# Antibody Fv substitutions against a DUF551 domain-containing protein

Target, a DUF551 domain-containing protein: MKWNKFALRKTDEEEKQYFGTDEIWSEPVPDSEEMVLVSDGVTIWLDEWYSDTDGANLMDSDALGLYWMPLPELPKEVNNDSEV

Starting Fv, with heavy (HC) and light (LC) chains each numbered sequentially: VH: EVQLVESGGGLVQPGGSLRLSCAASGFTFSFNSMNWVRQAPGKGLEWVGEIENEDNSYTTHYAESVKGRFTISRDDSKNSLYLQMNSLKTEDTAVYYCARGGNPHDLIPPGRQLNAPWGQGTTVTVSS VL: DIVMTQTPLSLSVTPGQPASISCKSSQSLQKRRRYTGLNWVLQKPGQSPQRLIYEVSYRFSGVPDRFSGSGSGTDFTLKISRVEAEDVGVYYCMQTLGPHTFGQGTKLEIK

Structure prediction before any mutation:
Amino acid sequence: MKWNKFALRKTDEEEKQYFGTDEIWSEPVPDSEEMVLVSDGVTIWLDEWYSDTDGANLMDSDALGLYWMPLPELPKEVNNDSEV
Amino acid sequence: EVQLVESGGGLVQPGGSLRLSCAASGFTFSFNSMNWVRQAPGKGLEWVGEIENEDNSYTTHYAESVKGRFTISRDDSKNSLYLQMNSLKTEDTAVYYCARGGNPHDLIPPGRQLNAPWGQGTTVTVSS
Amino acid sequence: DIVMTQTPLSLSVTPGQPASISCKSSQSLQKRRRYTGLNWVLQKPGQSPQRLIYEVSYRFSGVPDRFSGSGSGTDFTLKISRVEAEDVGVYYCMQTLGPHTFGQGTKLEIK
């Protein structure tokens, strides 16, 4: 298990032309609309990665300096011979 | 350097037509939505409409005051945005600006977008 | 259409003093828990407009940190902590929740 950090990095000239920004989020980032685990190093909570024309960030928190990881897979029902 | 240059303004009679152009450079035009905004003499700003990028099927949206009379189009191969204005009214007299919209991308952070100036504007005068 | 109302329409400020501009919308601009389609635009004398702030409080790159936005729902404020001569111009709030609409503008002058 490893936490990713929400951090910015400088764009190079090609990236600057492509993104139109001096900085971008350092990869990896969540997928758009993905619910993730978020942490400040003290607590853990859920938040959603959301991107629109004004930029990408967490919905309920400012992501910069926070940590994230994907949600674990949901529990799967064990297939068993539980015929009635 | 991001640049937007409007052209095609002029004097036209009510009921006439005019086509405005906006030449873009310094950014990846095809990835961005684009907007037209106007400013009547001595008045505030008024949004005219927008056109989305190819990934959003070039969908257009218009202010109610121009719907049915104005058509926004773009040519990504020429980095150009257009405004076709038909059935012009004296109320359409204004300086017309084009403005870069956005590109929703998971790597673009808020507050780090380069300050993209609007164009210098092109003046349309609708008068008898 | 969503009506945006600015106050004051004109503001005269001594250099180095704070300034505050109010913007009220005819309906809530809240789209989601955090997203609010409220922007601030500045038009300096003889220049084209430029965007300052989006989503209530986020500054565009290159906008000085003396500019701050705040508010929620229908009530929003732009503050300039220490006005400088380069800040003169007309300030507009703009909503992007529906078909975009602007406030009437607030003219900021020195002295």

All structures and outcomes described here come from computation rather than measurement.

## HC Asp106Ser + HC Pro109Trp

If HC Asp106Ser + HC Pro109Trp is tested, it is predicted to come out far behind the parent, here the starting Fv. In CDR-H3, Asp106 hydrogen-bonds to target Ser51 and the Ser32 backbone, while Pro109 rests against target Leu8, Glu23, Ile24 and Trp25. The mutant cannot be placed reliably, and neither substitution can be blamed alone.

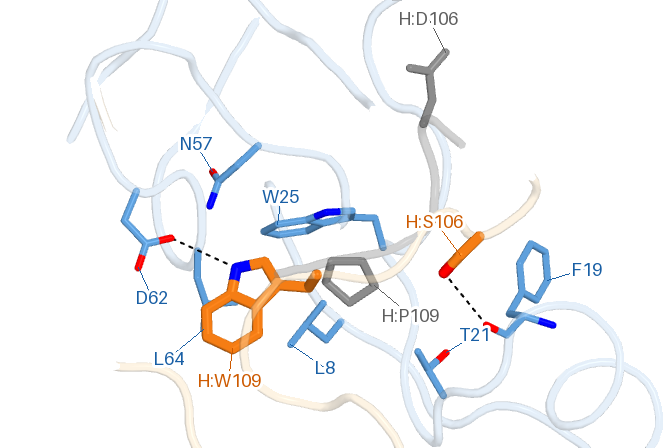
HC Asp106Ser + HC Pro109Trp, with old side chains gray, new ones orange, and target residues including Leu8, Phe19 and Trp25 blue. Each close-up shows one of several predicted models, with close polar atoms joined by dashes; the text goes by what most predictions agree on, which may be fewer bonds.

## HC Pro109Leu

HC Pro109Leu makes predicted binding much weaker. No dependable binding geometry emerges, although leucine is also hydrophobic. Proline's compact ring may fit the patch around target Trp25 better, or its restricted backbone may hold CDR-H3 in shape.

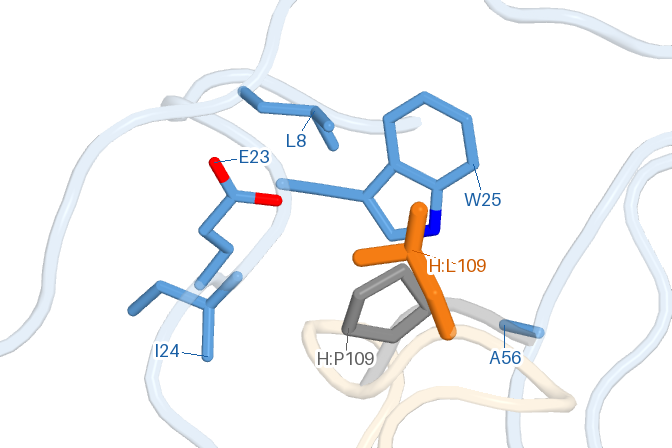
HC Pro109Leu with target Leu8, Glu23, Ile24 and Trp25.

## HC Phe31Thr

According to the model, HC Phe31Thr likely enhances binding greatly. Both side chains contact target Tyr18 from CDR-H1, but the mutant adds a hydrogen bond from HC Asn103 to the Tyr18 backbone, and LC Tyr35 meets target Tyr50 and Met59. The smaller threonine may let neighboring loops settle closer. This mutant becomes the parent.

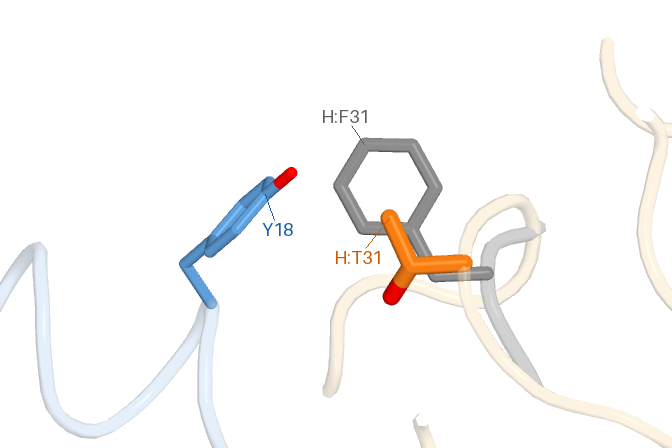
HC Phe31Thr with target Tyr18.

## HC Pro109Val + LC Lys31His

Once HC Pro109Val + LC Lys31His is made, the modelled interaction is severely undermined. Valine keeps proline's partners except target Glu23, while histidine gives up a CDR-L1 salt bridge to target Asp52. CDR-H3 gains contacts at target Asp54 and Gly55, but HC Asp106 and Leu107 lose some of theirs, suggesting a displaced loop. Either substitution could contribute.

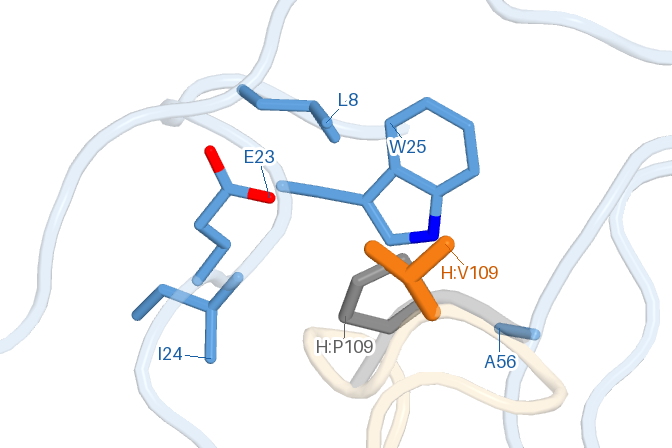
HC Pro109Val with target Leu8, Glu23, Ile24 and Trp25.

## HC Asn103Ile

Carrying HC Asn103Ile, the predicted complex appears less stable than the parent's. This CDR-H3 position trades its hydrogen bond to the target Tyr18 backbone for packing against target Phe19, and LC Tyr35 loses target Met59. In this parent, the new hydrophobic contact apparently does not repay those losses.

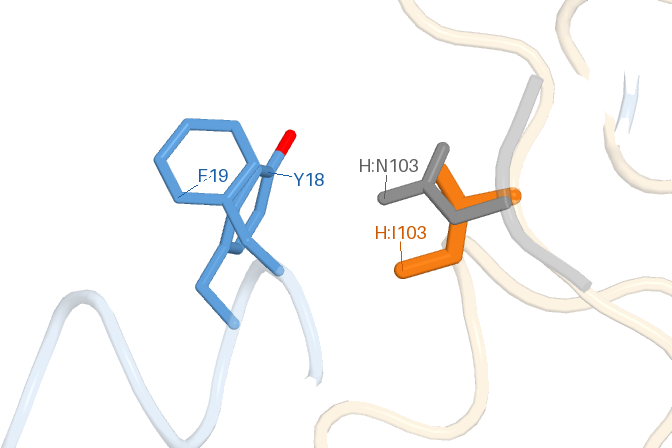
HC Asn103Ile with target Tyr18 and Phe19.

## LC Arg32Lys + LC Glu55Gln

LC Arg32Lys + LC Glu55Gln, when placed in the parent, leaves predicted binding about where it was. Lysine keeps target Met59 but loses arginine's contact with target Tyr50 and salt bridges to Glu33 and Glu48. In CDR-L2, glutamine removes a negative charge near target Asp52 and Asp54. Lost attraction and relieved repulsion may cancel, and the parent is retained.

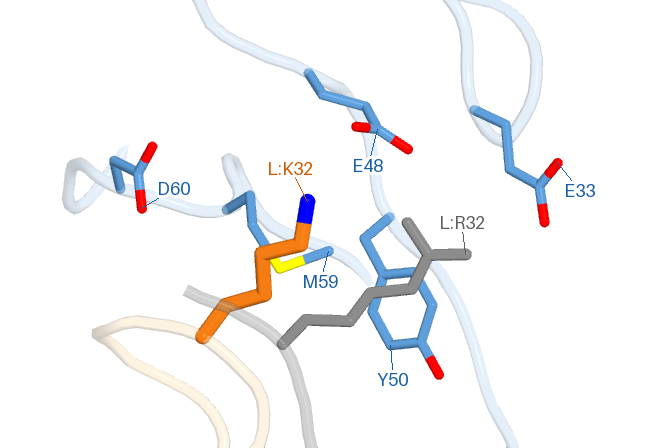
LC Arg32Lys with target Glu33, Glu48, Tyr50 and Met59.

## LC Tyr54Arg

If tested, LC Tyr54Arg is expected to fall behind the parent. The framework tyrosine lies against target Asp54. Arginine keeps that contact, adding a salt bridge there and a hydrogen bond to the target Thr53 backbone, while LC Arg32 loses its bridge to target Glu48. These contacts do not readily explain the decline.

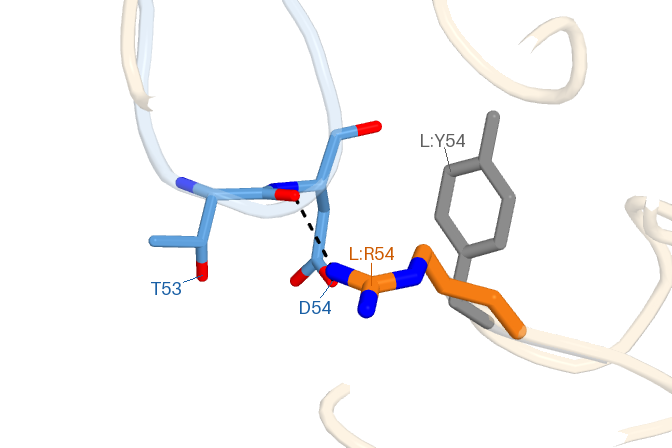
LC Tyr54Arg with target Thr53 and Asp54.

## HC Pro109Trp + LC Lys31Trp

HC Pro109Trp + LC Lys31Trp makes computed binding far weaker. Bulky indoles replace the proline beside target Trp25 and the lysine paired with target Asp52, and the resulting geometry is too uncertain to interpret. Given HC Pro109Leu, losing proline may suffice, though the LC substitution could add to the cost.

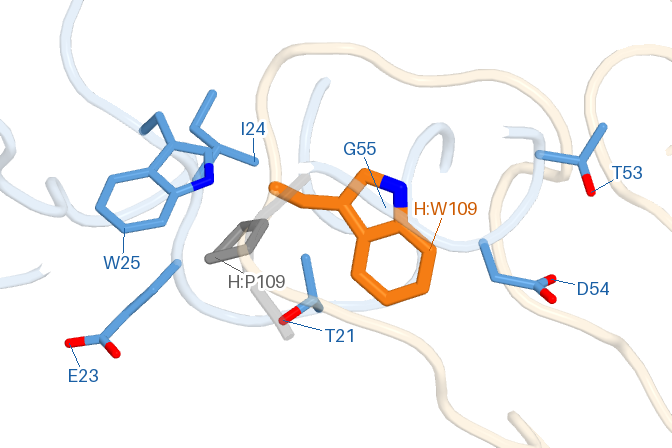
HC Pro109Trp with target Glu23, Ile24 and Trp25.

## LC Arg33Pro

From what the model says, LC Arg33Pro likely has little effect on binding. The CDR-L1 arginine forms salt bridges with target Glu48 and Asp60, whereas proline only grazes Asp60. LC Arg32 also loses its Glu48 bridge. These charge pairs may add little net stability, perhaps because water competes for them. Proline is not carried forward.

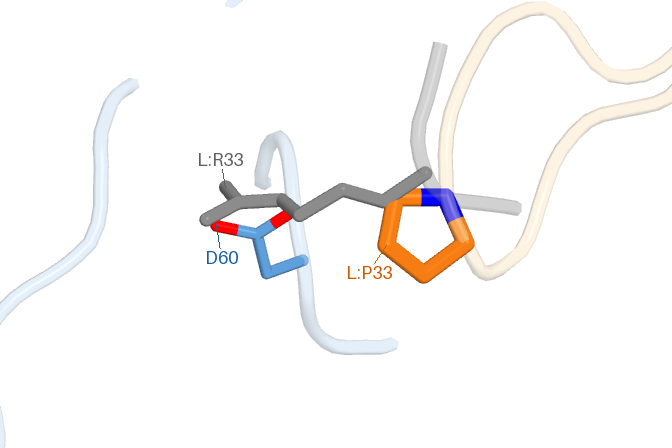
LC Arg33Pro near target Asp60, with the old binder superimposed on the new pose.

## LC Tyr35Val + LC Tyr54His

Once LC Tyr35Val + LC Tyr54His is made, the predicted interaction is essentially preserved. Valine gives up packing with target Tyr50 and Met59 and a hydrogen bond to the Asn57 backbone, while histidine scarcely reaches target Asp54. LC Glu55 no longer sits close to the like charges of target Asp52 and Asp54, which may compensate. The parent stays.

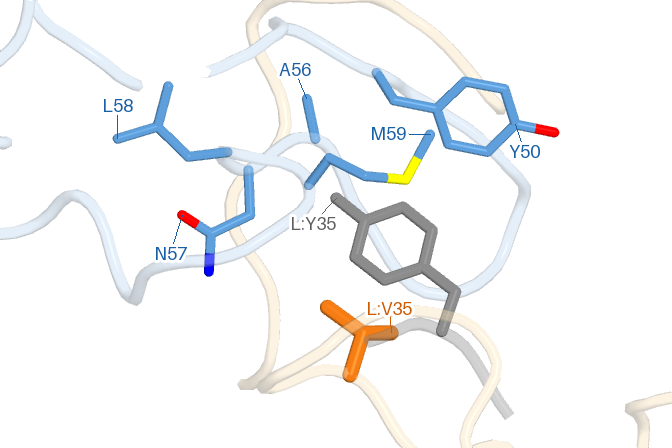
LC Tyr35Val with target Tyr50, Asn57 and Met59.

## HC Asn32Phe

With HC Asn32Phe, the modelled complex appears more stable than the parent's. Asparagine has no persistent partner, whereas phenylalanine reaches from CDR-H1 to target Phe19 and Gly20. HC Thr31 also gains a hydrogen bond to the target Tyr18 backbone. Covering this nonpolar surface plausibly outweighs a few lost CDR-H3 contacts. This mutant becomes the parent.

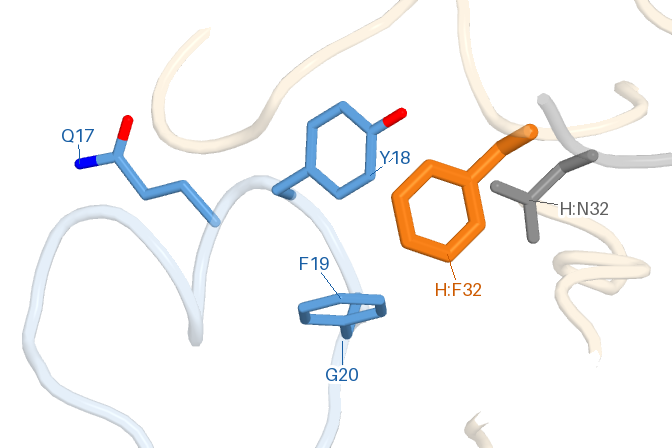
HC Asn32Phe with target Tyr18, Phe19 and Gly20.

## HC His105Asp + LC Pro99Leu

Placed in the parent, HC His105Asp + LC Pro99Leu leaves computed binding roughly unchanged. Aspartate contacts target Phe19 as histidine does, and neither proline nor leucine in CDR-L3 steadily engages the target. The histidine ring therefore seems dispensable. Neither substitution is kept.

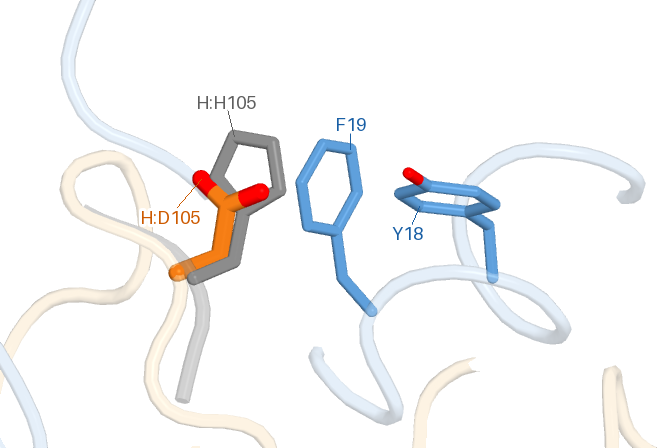
HC His105Asp with target Tyr18 and Phe19.

## HC Gly26Gln + LC Arg34Trp

If HC Gly26Gln + LC Arg34Trp is tested, it is predicted to come out level with the parent. Glutamine, like glycine, only brushes target Gln17. Tryptophan keeps arginine's contact with target Asn57 and exchanges Asp62 for Gly55 and a hydrogen bond to the Leu58 backbone. The trade appears even, and the parent is retained.

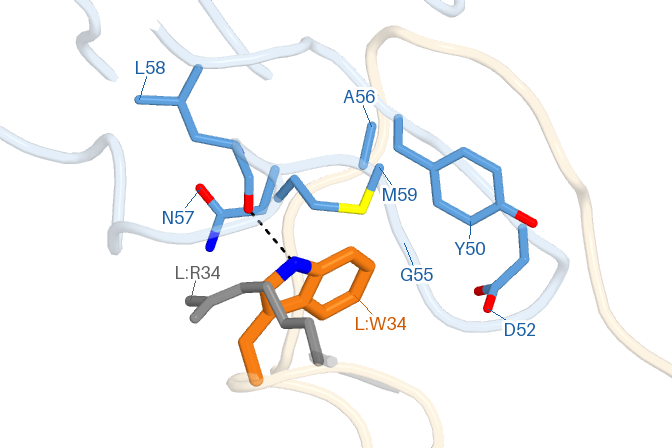
LC Arg34Trp with target Gly55, Asn57 and Leu58.

## HC Ser33Tyr + HC Asn103Ile

HC Ser33Tyr + HC Asn103Ile makes predicted binding stronger. Tyrosine extends from CDR-H1 to target Thr53, where serine has no lasting contact, and isoleucine again trades the target Tyr18 hydrogen bond for Phe19 packing. HC Pro104 and Asp106 regain target Asp52 and Trp49, respectively. Isoleucine alone is unfavorable in the earlier parent, so tyrosine may drive the gain, but HC Phe32 now also touches Phe19 and the credit remains unresolved. Both substitutions are carried forward.

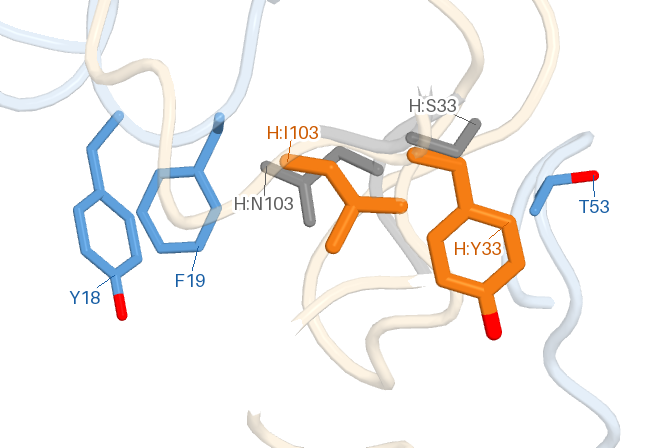
HC Ser33Tyr + HC Asn103Ile with target Tyr18, Phe19 and Thr53.

## HC Gln113Arg + LC Arg34Gly

By the model's account, HC Gln113Arg + LC Arg34Gly likely has no appreciable effect on binding. The new CDR-H3 arginine preserves glutamine's hydrogen bond to the target Thr53 backbone. Glycine drops contacts with target Leu58, Met59 and Ser61, and LC Arg33 loses its bridge to target Asp60, again suggesting a tolerant stretch of CDR-L1. The parent stays.

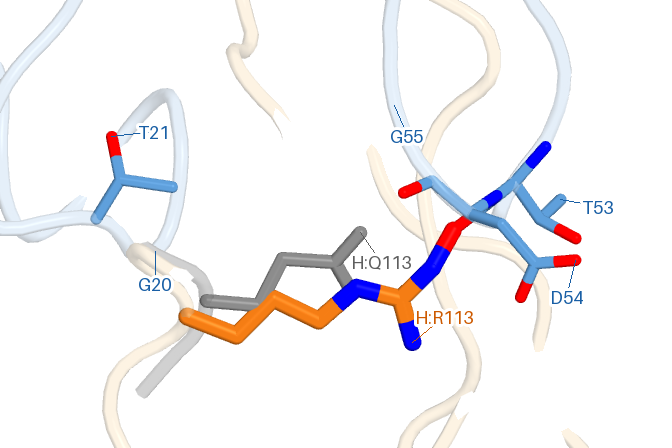
HC Gln113Arg with target Thr53, Asp54 and Gly55.

## HC Pro109Met

Once HC Pro109Met is made, the predicted interaction is weakened. Methionine keeps target Leu8 and Trp25 and reaches Leu64, but loses Glu23 and Ile24. HC Phe32 also loses target Gly20, and HC Gln113 its hydrogen bond to target Thr53. The flexible side chain may fit the patch without reproducing proline's hold on the loop.

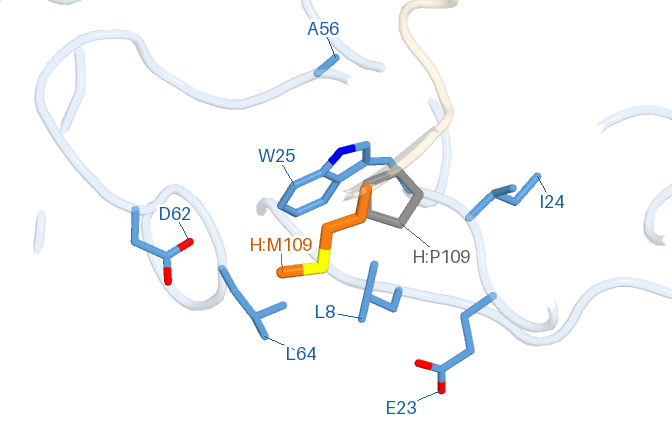
HC Pro109Met with target Leu8, Ile24, Trp25 and Leu64.

## Final design and target preferences

The best design carries HC Phe31Thr + HC Asn32Phe + HC Ser33Tyr + HC Asn103Ile. It has a confidently modelled interface and is predicted to bind far better than the starting Fv.

Final sequence: VH: EVQLVESGGGLVQPGGSLRLSCAASGFTFSTFYMNWVRQAPGKGLEWVGEIENEDNSYTTHYAESVKGRFTISRDDSKNSLYLQMNSLKTEDTAVYYCARGGIPHDLIPPGRQLNAPWGQGTTVTVSS VL: DIVMTQTPLSLSVTPGQPASISCKSSQSLQKRRRYTGLNWVLQKPGQSPQRLIYEVSYRFSGVPDRFSGSGSGTDFTLKISRVEAEDVGVYYCMQTLGPHTFGQGTKLEIK

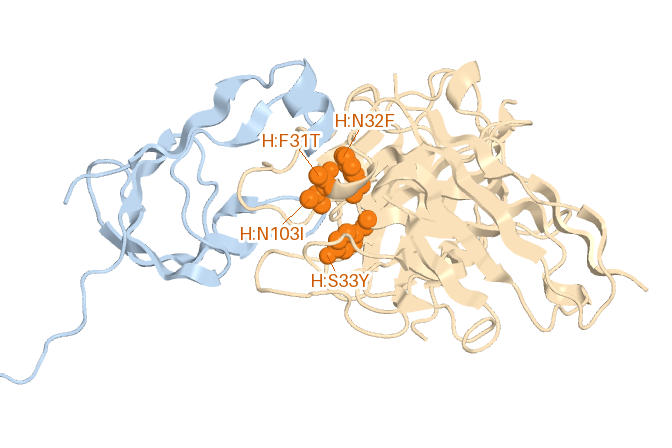
The final complex, with the target pale blue, the binder pale orange and side chains that differ from the start as orange spheres.

The predictions favor an interface built around CDR-H3. HC Asp106 supplies hydrogen bonds around target Ser32 and Ser51, while hydrophobic HC Leu107, Ile108 and Leu114 combine packing with backbone hydrogen bonds, though these three are not varied here. The clearest preference is for proline at HC 109, against target Leu8, Glu23, Ile24 and Trp25.

In CDR-H1, the predictions favor a small threonine at HC 31 beside target Tyr18 and an aromatic ring at HC 32 over target Phe19 and Gly20. Tyrosine at HC 33 and isoleucine at HC 103 are favored as a pair. Basic CDR-L1 residues complement the target's acidic surface, but LC 32 to 35 tolerate the replacements tried, mostly in double mutants.

The predictions argue against replacing HC Pro109, keeping a bulky phenylalanine at HC 31, introducing HC Ile103 without the CDR-H1 aromatics, or placing arginine at LC 54, even though it forms a salt bridge.